Biochemist: The target is cytokine-dependent hematopoietic cell linker from Percomorphaceae fish, possibly just one domain of it. The site sets aromatic and aliphatic side chains among charged ones, so how does a nanobody cover the greasy part while accommodating the charges?

Target sequence: MEEPQQPCYKEEWYVGVCSRVDAEHALHLDGAFLVRNSSMNTNSEPLVLAVYYEKKVYNIKIRFIEESNKYALGTGLRSNDMFDTVTDMIRFHSIFPIILVSGRNVTGSRQPESCVLTCPVARRDLDLLLQ

Starting nanobody: QVQLVESGGGLVQTGDSLRLSCAASGRTFSRLAMGWFRQAPGKERELVAAIEPGGSITYYADFAKGRFTISRDNAKNMLYLRMSSLKPEDTAVYYCAALDVVLVRTPGELLFYWGQGTQVTVSS

Co-folded model of the target and the binder:
Amino acid sequence: MEEPQQPCYKEEWYVGVCSRVDAEHALHLDGAFLVRNSSMNTNSEPLVLAVYYEKKVYNIKIRFIEESNKYALGTGLRSNDMFDTVTDMIRFHSIFPIILVSGRNVTGSRQPESCVLTCPVARRDLDLLLQ
Amino acid sequence: QVQLVESGGGLVQTGDSLRLSCAASGRTFSRLAMGWFRQAPGKERELVAAIEPGGSITYYADFAKGRFTISRDNAKNMLYLRMSSLKPEDTAVYYCAALDVVLVRTPGELLFYWGQGTQVTVSS
Repeated sequence: MEEPQQPCYKEEWYVGVCSRVDAEHALHLDGAFLVRNSSMNTNSEPLVLAVYYEKKVYNIKIRFIEESNKYALGTGLRSNDMFDTVTDMIRFHSIFPIILVSGRNVTGSRQPESCVLTCPVARRDLDLLLQ
Repeated sequence: QVQLVESGGGLVQTGDSLRLSCAASGRTFSRLAMGWFRQAPGKERELVAAIEPGGSITYYADFAKGRFTISRDNAKNMLYLRMSSLKPEDTAVYYCAALDVVLVRTPGELLFYWGQGTQVTVSS
């Protein structure tokens, strides 16, 4: 759970308590996204970024790194993958895409999928879409 | 390919302002997400500010908020960074960067085109 003083809880894309399945039902357009509480319920993995791209929903952990007092998206530990706030992280990825499918596999020439965050889903919209 | 050429760096004093420019050529500038990065001696390159292709969404690192302004002129293929209230800590080589969203060469990393950099030195 994010600290009460973090501005994230006031953002339209922060939906709080929401199951993975419910979030996935609400995400239907490329670049649609929301941030929900993690089912892990730990200080180190407080949130999940859910984003829809090309018929798939990606659930990417938002981790809190106590050593640096920063948030990291997924397993990234490089400086360009770390942010002072989740709001900054979302703003950054509204400009520069998130890499959703990394590099080469056994076939060797697959283009990675990437997506900018374009369409926030608010708690209100989530509740309406789940009806 | 995209070619990026920075200019406007130099030696200034604490408290001064400076405007960096980046001229872009090659690909359609208005489709590129752009940013300014900096690298001080002995440190890793770090993002300063970024701007989406249309110019309406910007991002700033904490140290830049309130002091630096990123902007773009899509008609002139120019990216700018206006830096004010400069501090010795801002001394670095500043790089213009552009992202072509169709090119991802390293797993887990965005592929940027980079300029050659322009030195900014802020004396105390």

Structural biologist: Every structure and binding outcome here is computed, with no measured affinity behind it. Numbering runs sequentially along each chain, not by an antibody scheme.

At the start, the binder's Ala33, Ala50, Leu99, Leu110 and Phe112 surround the target's Phe96. Binder Leu47 and Tyr59 meet target Phe92, while binder Lys65 and Glu109 form salt bridges with target Asp88 and Arg78, respectively.

Biochemist: Are E109L and L110I together expected to enhance or reduce affinity?

Structural biologist: Expected to reduce it. In CDR3, Glu109 pairs with the target's Arg78, and Leu110 lies against Phe96, Pro97 and Ile99. Leucine cannot make that salt bridge, and isoleucine branches closer to the backbone. Either could matter, but the mutant cannot be placed reliably on the target.

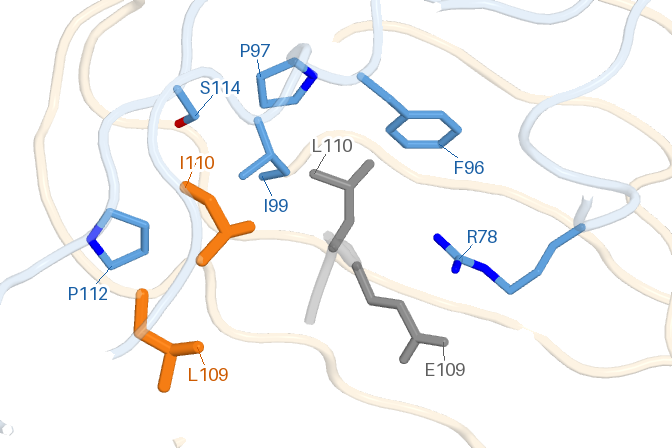
E109L and L110I near target Arg78, Phe96, Pro97 and Ile99, with old side chains gray, new ones orange and target residues blue. Each close-up shows one of several predicted models, with close polar atoms joined by dashes; only those that persist from model to model count as bonds in the text.

Biochemist: Is binding predicted to be lost with E52G and L99R?

Structural biologist: Yes, predicted binding declines. Glu52 in CDR2 rests on the target's Ile95, and Leu99 in CDR3 on Phe96 and Pro97. The new arrangement is uncertain, but removing one side chain and putting a charge beside nonpolar rings plausibly spoils the fit.

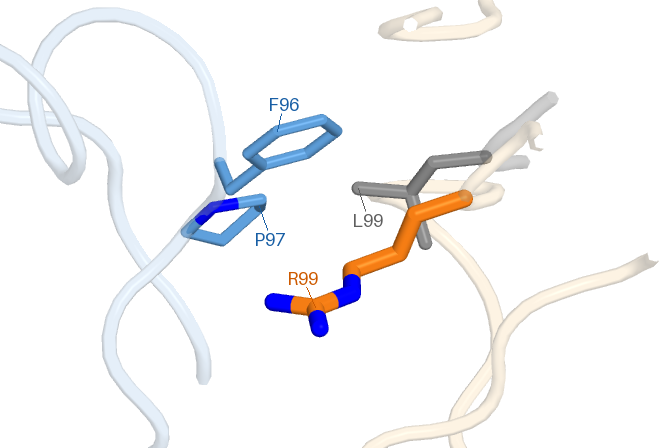
L99R beside target Phe96 and Pro97.

Biochemist: In what direction, if any, would A50S with L110I move binding?

Structural biologist: Downward, by prediction. Ala50 in CDR2 tucks against the target's Ile95 and Phe96, where a serine hydroxyl might lack a partner. Leu110's contact with Phe96 could change too. No dependable pose emerges to separate the two.

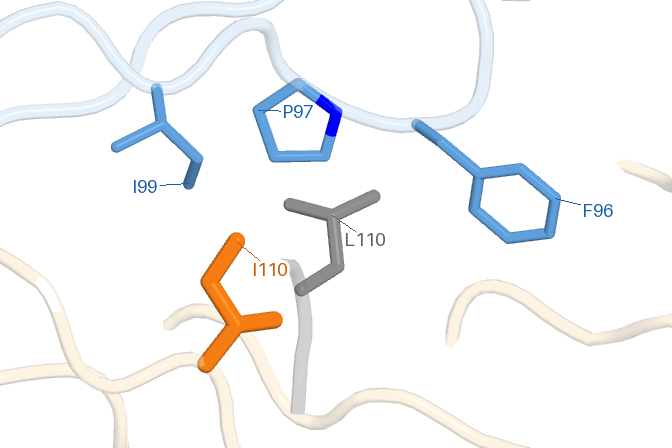
L110I beside target Phe96, Pro97 and Ile99.

Biochemist: True or false: the A33I, T58Y mutant would outperform the best design so far.

Structural biologist: False, it is predicted to underperform. Ala33 in CDR1 sits against the target's Phe96, while Thr58 in CDR2 only grazes Arg91 and Ile95. Both substitutions add bulk, so crowding is possible, though the mutant's position is unresolved.

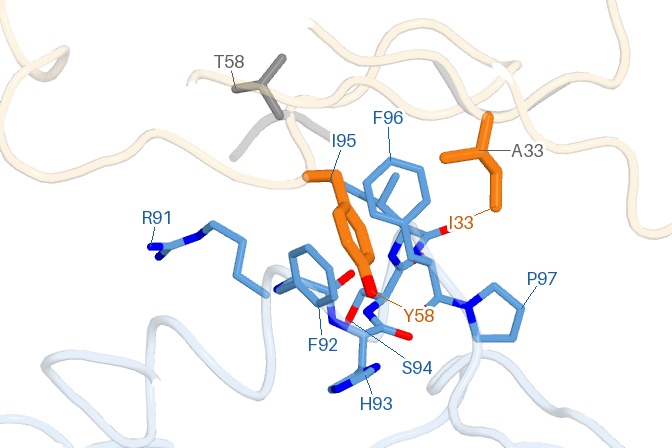
A33I and T58Y near target Arg91, Ile95 and Phe96.

Biochemist: With G35T and P107G, does the nanobody still hold on as well?

Structural biologist: No, it is expected to hold on less well, with no convincing pose. Gly35 in CDR1 just brushes the target's Phe96, and Pro107 in CDR3 has no lasting contact. Those contacts explain little; threonine may need too much room, or glycine may loosen the loop.

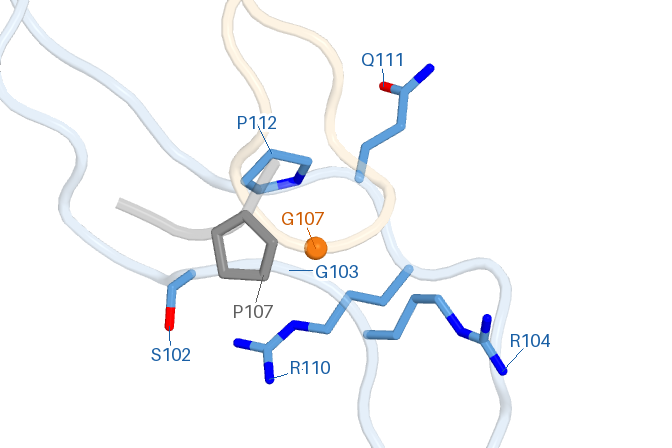
P107G near target Arg104, Arg110 and Pro112.

Biochemist: Should A50P with L99F raise or lower affinity?

Structural biologist: It is expected to lower it. Both binder positions touch the target's Phe96. Proline removes a backbone hydrogen-bond donor, and phenylalanine needs more space than leucine. Either might disturb the packing, although the new contacts cannot be trusted.

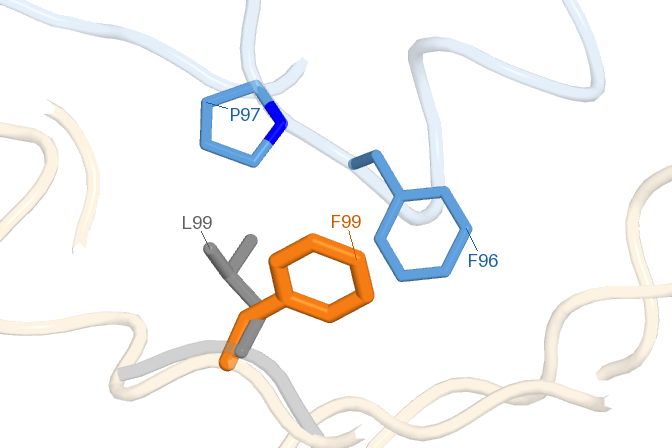
L99F beside target Phe96 and Pro97.

Biochemist: Do I51Y and G108V cost any binding?

Structural biologist: Yes, computed binding falls. Ile51 in CDR2 hardly reaches the target's Ile95, while Gly108 in CDR3 hydrogen-bonds to Arg78 through its backbone. Valine may disfavor the shape that bond needs, or tyrosine may distort CDR2. Without a settled pose, both remain guesses.

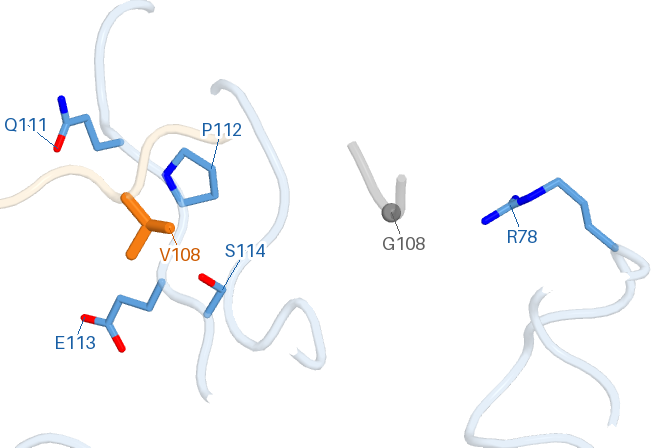
G108V near target Arg78, Pro112 and Ser114.

Biochemist: Which way would P107V with L110I shift binding?

Structural biologist: Downward in the prediction, with no clear placement. Pro107 has no stable partner, whereas Leu110 covers the target's Phe96, Pro97 and Ile99. Every mutant containing L110I fares worse, which suggests leucine's shape matters, but that substitution never appears alone.

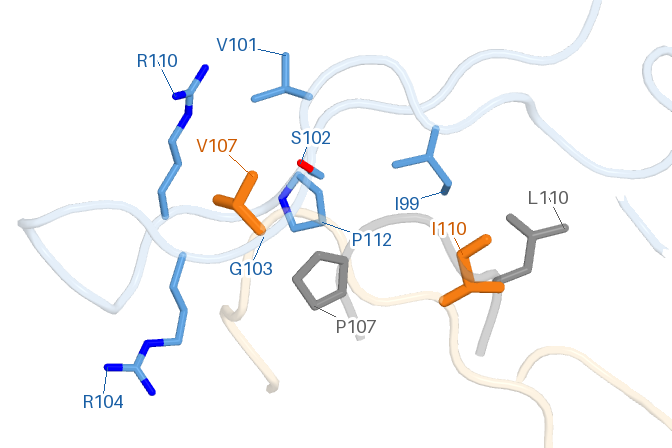
P107V and L110I near target Ile99, Val101 and Pro112.

Biochemist: True or false: E52N with V101R would beat the best design so far.

Structural biologist: True, and by a large predicted margin, so both are carried forward. Asn52 rests on the target's Ile95 as Glu52 does. A neutral amide may be easier to bury there than a carboxylate, while still offering a side chain that glycine lacks. In CDR3, Val101 skims the target's Ser114, and Arg101 makes no consistent contact. The contacts alone don't explain the gain, and neither substitution can take sole credit.

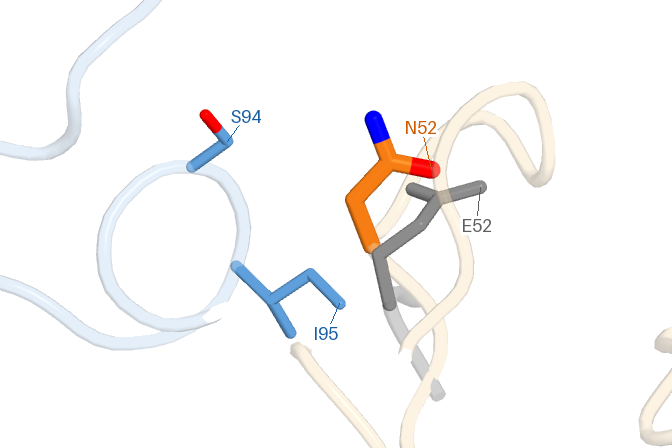
E52N beside target Ser94 and Ile95.

Biochemist: Does that design grip as well once I51L and R101I are added?

Structural biologist: No, its predicted grip is weaker. Leu51 grazes the target's Ile95 just as Ile51 does, and Ile101 gains only a faint touch on Val116. Elsewhere, binder Ala33 loses Phe96, and Leu99 and Leu110 both lose Pro97. I infer that these peripheral changes unsettle the central packing.

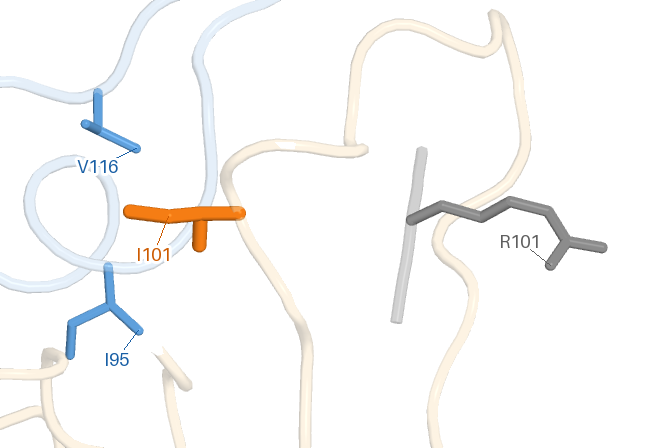
R101I with target Ile95 and Val116.

Biochemist: Are Y59Q and V102A expected to help or hurt affinity?

Structural biologist: Expected to hurt it. Tyr59 in CDR2 lies across the target's Asp88, Arg91 and Phe92. Gln59 instead meets Arg91, Ser94 and Ile95, hydrogen-bonding to Ser94. Position 102 in CDR3 has no steady contact either way.

The binder also shifts. Its Asp62 leaves the like-charged Asp84 and pairs with Arg91, and Leu110 gains Phe92. But Lys65 loses its bridge to Asp88 and approaches the positive Arg91, while Ile57 loses Ser94. The new contacts apparently don't repay those losses and the missing ring.

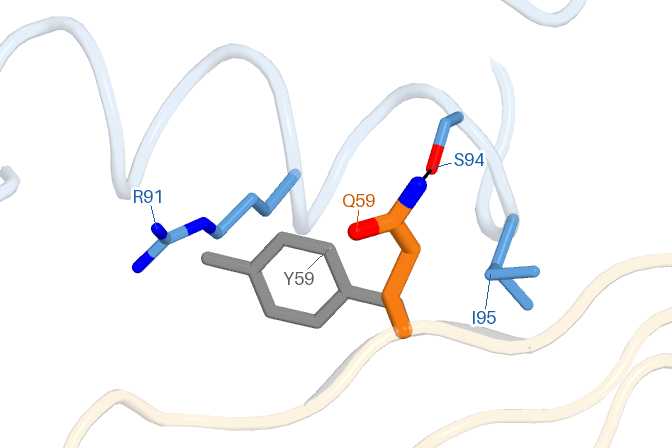
Y59Q beside target Arg91, Ser94 and Ile95.

Biochemist: Is binding lost with A50P and V104P?

Structural biologist: Yes, predicted binding drops sharply. Ala50 fits against the target's Ile95 and Phe96, and Val104 in CDR3 against Pro112. Two prolines may impose backbone shapes incompatible with those contacts, though the mutant has no reliable pose to confirm it.

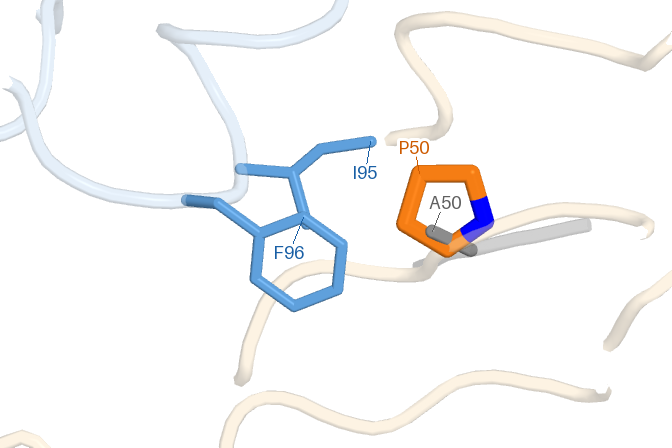
A50P beside target Ile95 and Phe96.

Biochemist: Where would L99A with V102F take binding?

Structural biologist: Steeply downward, by prediction. Alanine removes most of the side chain covering the target's Phe96 and Pro97, while phenylalanine adds bulk where Val102 has no regular partner. A cavity or a clash could be responsible, but the docking is too uncertain to tell.

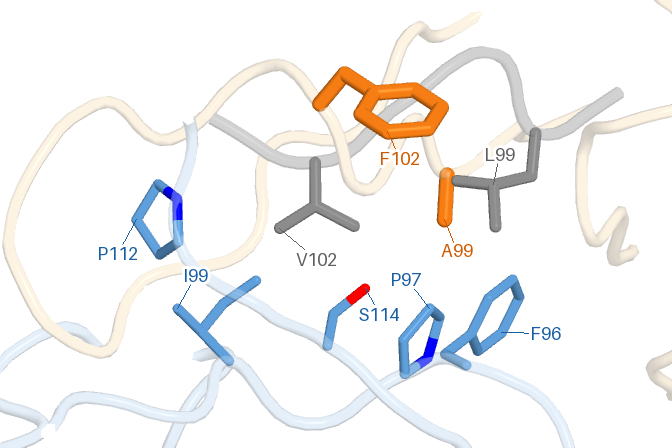
L99A and V102F near target Phe96, Pro97 and Ile99.

Biochemist: True or false: the Y59R, L99F mutant would outperform the best design so far.

Structural biologist: False, it is predicted to do far worse, with no credible pose. Arg59 trades the ring lying on the target's Phe92 for a charge that could be repelled by Arg91. Phe99 may again be too bulky for Phe96 and Pro97.

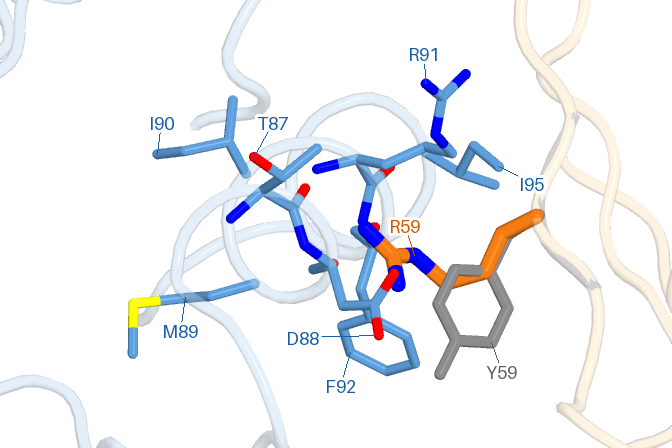
Y59R near target Asp88, Arg91 and Phe92.

Biochemist: With Y59F and P107S, does it hold onto the target as well as before?

Structural biologist: Yes, and in the prediction even better, so both are kept. Phe59 retains tyrosine's contacts with the target's Asp88, Arg91 and Phe92 and adds Phe83. Dropping the hydroxyl may let the ring settle among these aromatics. Ser107 lightly touches Arg78, where proline has no steady contact, and may contribute too.

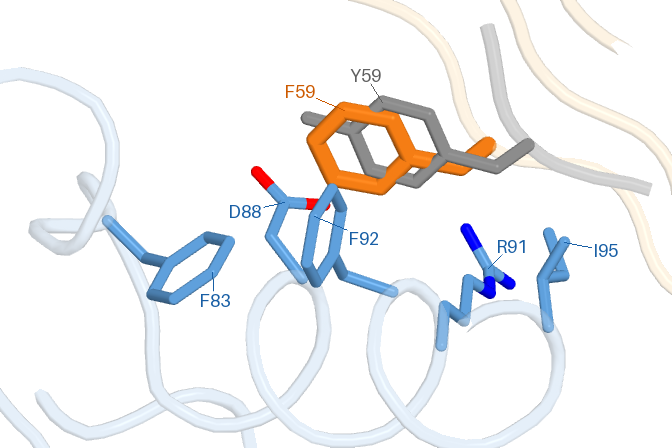
Y59F among target Phe83, Asp88, Arg91 and Phe92.

Biochemist: Which design is best overall?

Structural biologist: That last mutant, carrying E52N, Y59F, V101R and P107S. It is predicted to bind far better than the start, with moderate confidence in its interface.

Final nanobody: QVQLVESGGGLVQTGDSLRLSCAASGRTFSRLAMGWFRQAPGKERELVAAINPGGSITFYADFAKGRFTISRDNAKNMLYLRMSSLKPEDTAVYYCAALDRVLVRTSGELLFYWGQGTQVTVSS

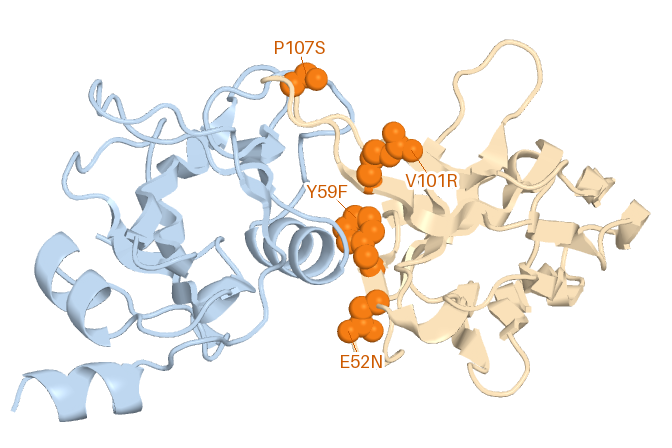
The final complex, with the target pale blue, the binder pale orange and side chains that differ from the start as orange spheres.

Biochemist: So what does this target want from a binder?

Structural biologist: The predictions favor close nonpolar packing around its Ile95 and Phe96: small alanines at binder positions 33 and 50, leucines at 99 and 110, and Phe112. Binder Val102 covers Pro97 and Ile99 in the final design, and Ile57 and a neutral Asn52 flank Ile95. The target's Phe83 and Phe92 suit an aromatic ring at 59, with binder Leu47 also on Phe92 and Lys65 pairing with Asp88. Arg101 and Ser107 accompany gains, though their roles are unclear.

The predictions disfavor mutants that resize or charge position 99, enlarge 33, put serine or proline at 50, put isoleucine at 110, or remove the ring at 59. Since every substitution comes paired with another, these preferences are inferences.